How can a small protein grip a surface crowded with positive charge? This site on bacterial phosphinothricin N-acetyltransferase is rich in arginines, each offering a charged, hydrogen-bonding tip on a partly nonpolar stem, with a few hydrophobic residues among them.

Target sequence: MSIDIRRARLQDAPAIAEVHDLAWRNAYRGVLPGLDLERMVERRGPVWWQRALRRKVAIIVLEVDGHVVGYATLGPSRMRSLPHRGEIYEIYLRPEYQGIGLGRRLFQTARSMLDDMRLKGLAVRALQANDVAMGFYRRLGGKPLVETGERIGDQILPVVVFGWDLG

Starting design, a helical minibinder of 83 residues: LKEAIRKIRDKKEIKRLIDIVMQAKIETERQIDETTDEADRHPERKKEYEAILDALEARAEELSEIFMALYNTLNNVEEEEAQ

All structures and binding effects described here are computed predictions, not measurements. Each candidate is made from, and compared with, the best design so far.

## Candidate 1

Problem: E57, on binder helix 3, lies against target R51 and R55 and forms a salt bridge with R51. Does E57->Y sacrifice predicted binding strength?

Solution: Yes, a great deal of it. No reliable bound arrangement emerges. A bulky, neutral ring probably cannot stand in for a carboxylate beside these arginines.

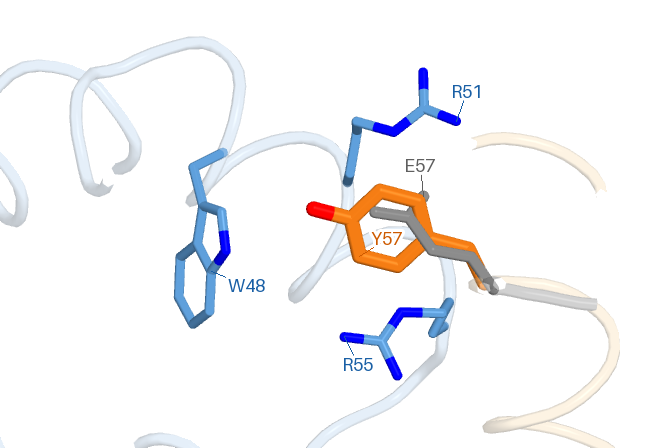
E57->Y overlaid on the earlier pose, with the old side chain gray, the new one orange and target W48, R51 and R55 blue. Only one of the repeated predictions is pictured each time, with dashes for its possible hydrogen bonds; the description keeps to bonds found in a majority of the models.

## Candidate 2

Problem: D40, on binder helix 2, has no steady target contact. Does D40->L reduce predicted affinity?

Solution: No, it raises it, and the replacement is carried forward. L40 only grazes target E42 and R43, so the benefit may come from removing a negative charge near E42 more than from new packing.

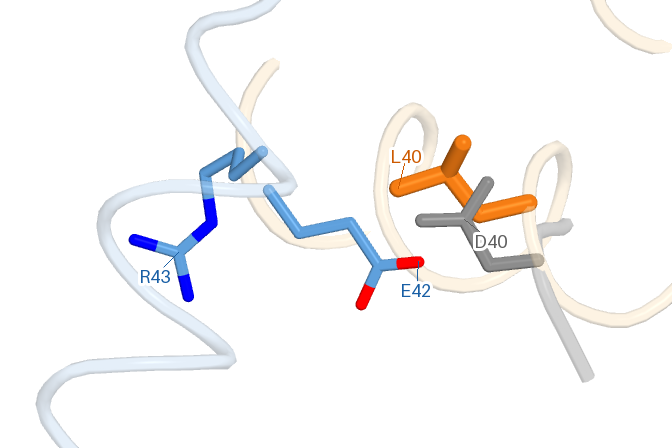
D40->L beside target E42 and R43.

## Candidate 3

Problem: Binder E29 on helix 2 forms a salt bridge with target R55, and binder L53 on helix 3 rests against target R51. How do E29->Q and L53->M alter the modelled interaction?

Solution: It is greatly diminished, and the binder cannot be placed with confidence. Losing the charge pair is a plausible cause, though the methionine may share the blame.

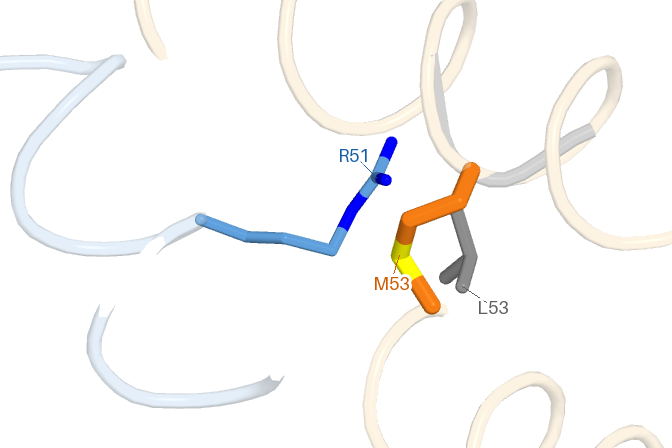
L53->M overlaid on the earlier pose, beside target R51.

## Candidate 4

Problem: Binder M22 on helix 2 touches target R78, while binder Y71 on helix 3 meets target P76, R85 and L119. Do M22->Y and Y71->M make a better or a worse predicted binder?

Solution: A worse one. Y22 contacts target R78 and R80 and hydrogen-bonds to the R78 backbone, but M71 retains only target R85. Losing the broad ring at binder position 71 seems to outweigh those gains.

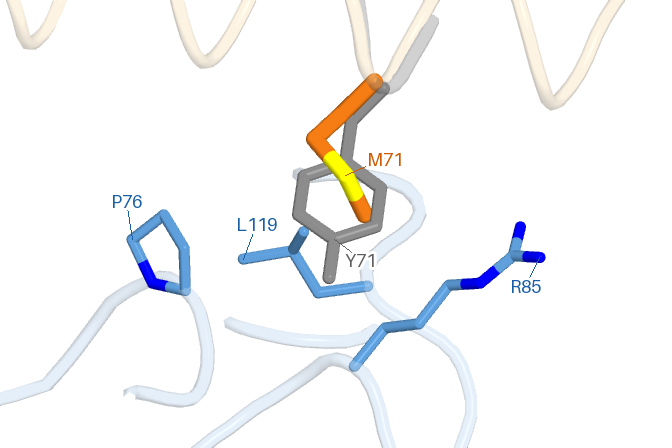
Y71->M with target P76, R85 and L119.

## Candidate 5

Problem: Binder E57 pairs with target R51 and R55, and binder Y71 covers target P76, R85 and L119. Do E57->K and Y71->L sacrifice computed binding strength?

Solution: Yes, severely, leaving no trustworthy complex. Lysine probably repels the arginines that glutamate attracts, and leucine may cover less surface than the ring.

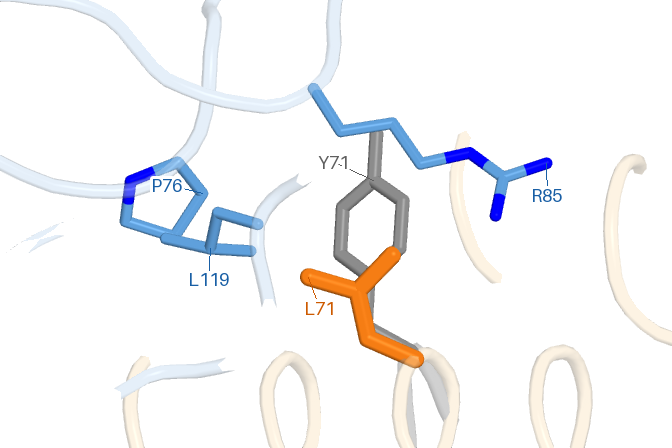
Y71->L overlaid on the earlier pose, with target P76, R85 and L119.

## Candidate 6

Problem: D33 on binder helix 2 leans on target R43, whereas E62 on binder helix 3 has no lasting partner. Do D33->N and E62->K reduce expected affinity?

Solution: Yes, sharply, and the binder's placement becomes uncertain. Both replacements make the binder less negative, which may weaken its attraction to this positive site.

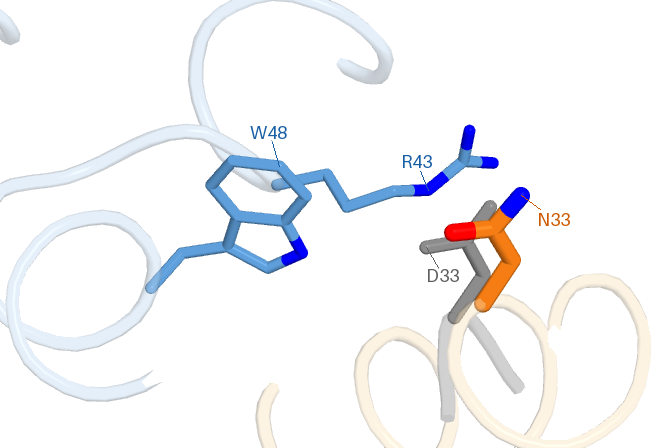
D33->N near target R43 and W48.

## Candidate 7

Problem: On helix 3, binder E61 brushes target R55 and K56, and binder M68 sits against target P76. How do E61->W and M68->L alter the predicted interaction?

Solution: It is greatly diminished. Neither new side chain holds a steady contact, although binder D19 gains packing against target R80. Branched leucine may lack methionine's reach, and exchanging an acid for a large ring may add to the cost.

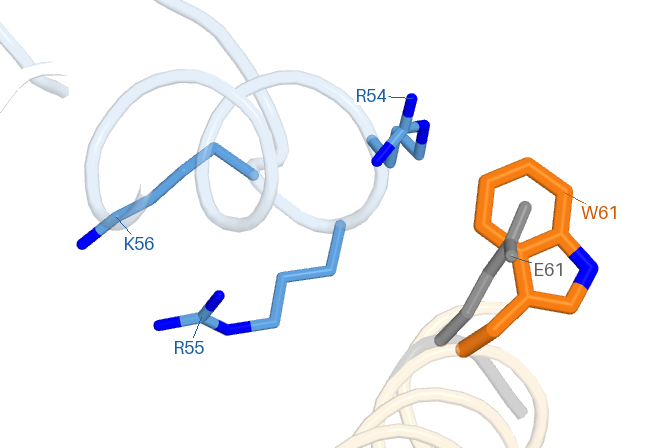
E61->W near target R54, R55 and K56.

## Candidate 8

Problem: Binder L40 skims target E42 and R43, and A60 on binder helix 3 makes no consistent contact. Is the binder predicted to be better or worse with L40->F and A60->M?

Solution: Worse. F40 settles against target E42 and M60 against target R55, so the added contacts do not explain the decline.

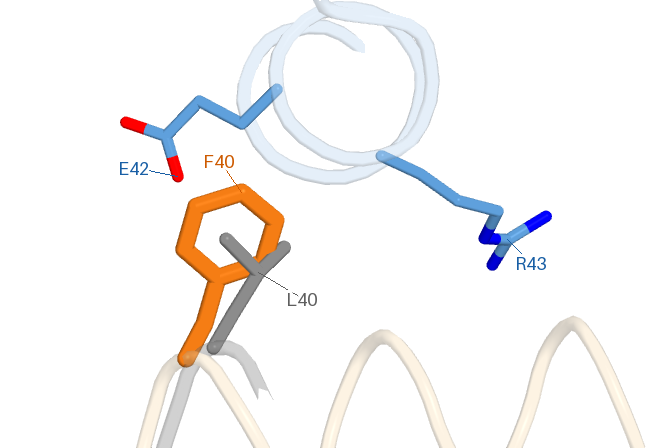
L40->F beside target E42 and R43.

## Candidate 9

Problem: Binder D37 on helix 2 and E78 on helix 3 form salt bridges with target R43 and R85, respectively. Do D37->L and E78->I sacrifice modelled binding strength?

Solution: Yes, heavily, and no dependable pose remains. Hydrocarbon side chains cannot pair with arginine's charge, so the binder probably loses an anchor on each helix.

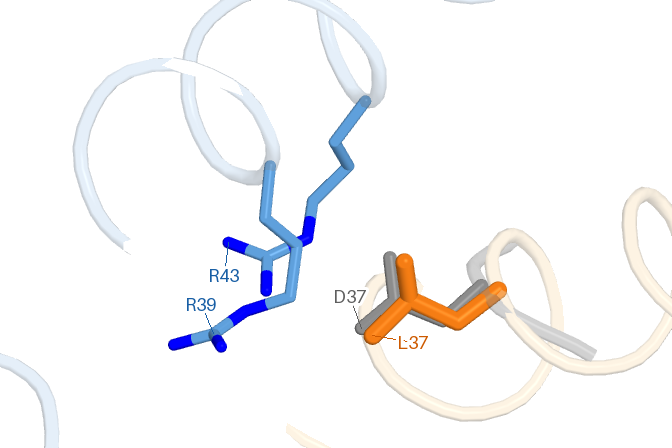
D37->L overlaid on the earlier pose, with target R39 and R43.

## Candidate 10

Problem: Binder D33 touches target R43, and L74 on binder helix 3 touches target R85. Do D33->K and L74->K reduce predicted affinity?

Solution: Yes, by a wide margin, with no convincing bound structure. Each lysine would bring positive charge near an arginine, making repulsion the likely reason.

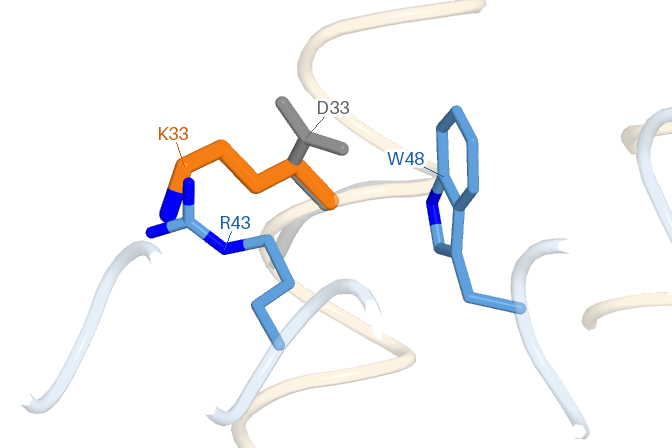
D33->K overlaid on the earlier pose, with target R43 and W48.

## Candidate 11

Problem: Binder E57 bridges target R51 and R55, while binder E61 scarcely reaches target R55 and K56. How do E57->D and E61->R alter the computed interaction?

Solution: It is greatly enhanced, and both replacements are carried forward. D57 keeps both salt bridges, and R61 lies along target R55. Elsewhere, binder E29 pairs with target R78 and binder I32 meets target R55. The shorter acid may let the helices seat more snugly, though this candidate alone cannot separate the replacements.

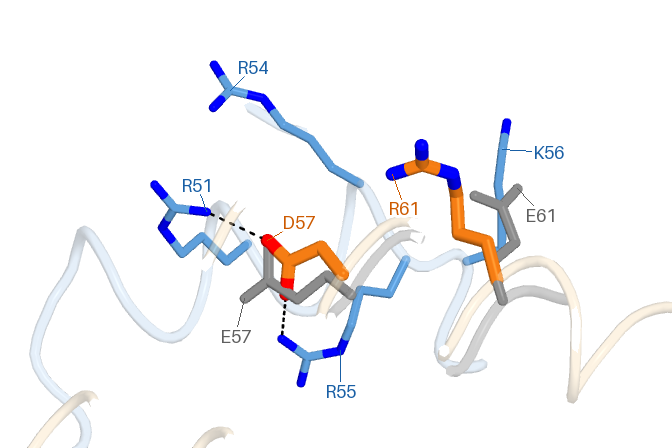
E57->D and E61->R with target R51, R54, R55 and K56.

## Candidate 12

Problem: Binder R61 rests on target R55. Does reverting it, R61->E, make a better or a worse predicted binder?

Solution: Neither; it stays comparable, and R61 is retained. E61 forms a salt bridge with target K56, perhaps offsetting the lost packing. Because this candidate still has D57, the preceding gain appears to come mainly from E57->D.

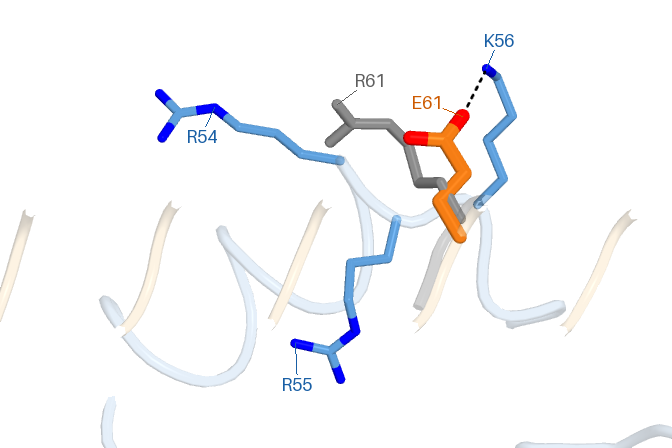
R61->E near target R54, R55 and K56.

## Candidate 13

Problem: Binder L40 now lies against target E42, and binder Y71 against target R85 and L119. Do L40->Y and Y71->W sacrifice predicted binding strength?

Solution: No, strength is roughly preserved, but neither replacement is kept. Y40 hydrogen-bonds to target E42. W71 keeps the old packing, reaches target R118, and hydrogen-bonds to the backbone of target M117 and R118. Other contacts come and go, with binder D33 losing its hold on target R43 and W48, so gains and losses may cancel.

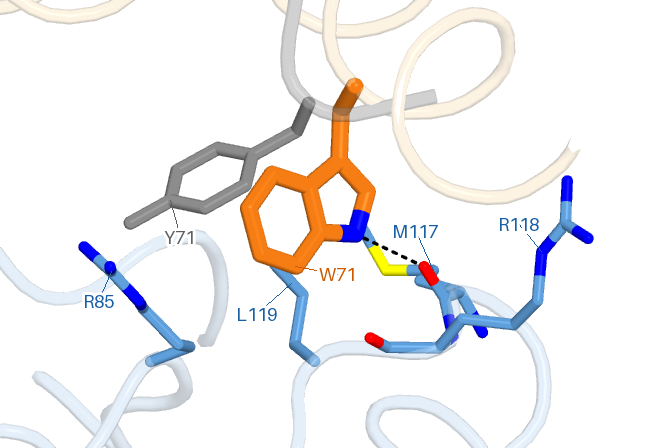
Y71->W with target R85, M117, R118 and L119.

## Candidate 14

Problem: K15 on binder helix 2 sits near the like-charged target R85, and F67 on binder helix 3 contacts target P76. Do K15->N and F67->I reduce modelled affinity?

Solution: No, they raise it, and both are carried forward. N15 hydrogen-bonds to target R80, while I67 maintains contact with target P76. Target R80 also exchanges packing with binder D19 for I18 and gains a hydrogen bond with binder Y71; binder I26 reaches target R78. Trading repulsion for hydrogen bonds plausibly helps, although neither replacement is tested alone.

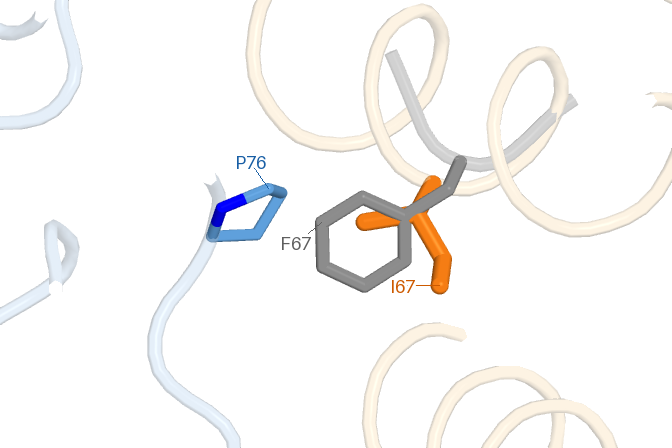
F67->I beside target P76.

## Candidate 15

Problem: On helix 3, binder D54 pairs with target R51, and binder D57 with target R51 and R55. How do D54->E and D57->Q alter the predicted interaction?

Solution: It is greatly diminished, and no reliable placement is found. Neutralizing binder position 57 is the likelier cause, consistent with the tyrosine and lysine candidates, but the longer acid at 54 could also fit poorly.

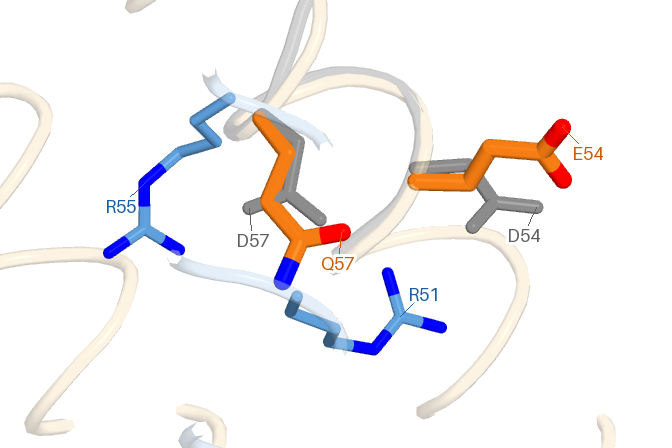
D54->E and D57->Q overlaid on the earlier pose, with target R51 and R55.

## Candidate 16

Problem: Near the end of helix 3, binder N76 hydrogen-bonds to target R118, and binder E79 forms a salt bridge with it. Do N76->M and E79->Q give a better or a worse predicted binder?

Solution: Neither; it is comparable, and the replacements are set aside. M76 has no stable contact and Q79 only brushes target R118. The lost bonds may be exposed to water and so contribute little.

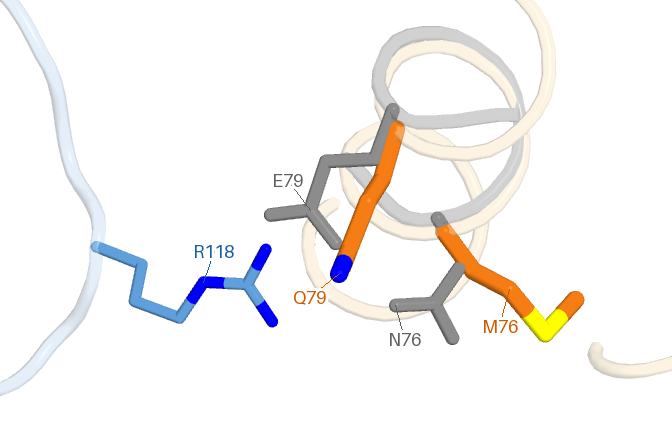
N76->M and E79->Q near target R118.

## Candidate 17

Problem: Binder R61 lies against target R55 and K56, and binder N76 hydrogen-bonds to target R118. Do R61->Y and N76->T sacrifice expected binding strength?

Solution: No, it stays about level, and the best design so far is unchanged. Y61 keeps the same packing partners, while T76 hardly reaches target R118. The ring apparently substitutes for arginine's stem, and the hydrogen bond again looks dispensable.

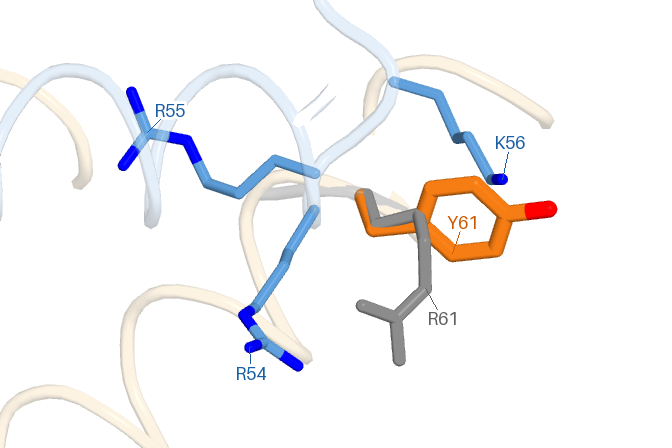
R61->Y near target R54, R55 and K56.

## What the target wants

Candidate 14 is the best overall, with far better predicted binding than the start. It carries K15->N, D40->L, E57->D, E61->R and F67->I.

Final sequence: LKEAIRKIRDKKEINRLIDIVMQAKIETERQIDETTDEALRHPERKKEYEAILDALDARARELSEIIMALYNTLNNVEEEEAQ

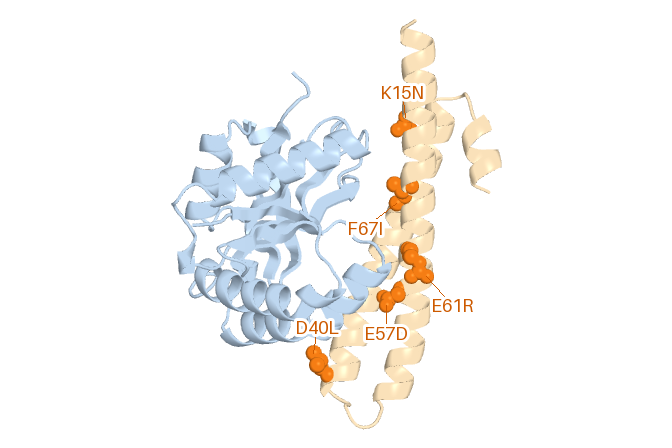
The final complex, with the target pale blue, the binder pale orange and side chains that differ from the start as orange spheres.

The predictions favor acids placed against the target's arginines. The clearest case is binder position 57, facing target R51 and R55, where aspartate appears preferable to glutamate. Paired replacements also suggest keeping binder E29 for target R78, D33 and D37 for target R43, D54 for target R51, and E78 for target R85.

Around target P76, R85 and L119, the predictions favor nonpolar packing: an aromatic ring at binder position 71, methionine at 68, and isoleucine and leucine at 67 and 74. They also favor a neutral hydrogen-bonding residue at binder position 15, by target R80. These preferences likewise rest on paired changes, whereas leucine over aspartate at binder position 40, near target E42, is supported on its own.

Binder position 61 accepts arginine, glutamate or tyrosine, and 76 and 79 tolerate losing their bonds to target R118. The predictions disfavor removing the central acids, placing lysines against target arginines, and adding bulk merely to gain contacts.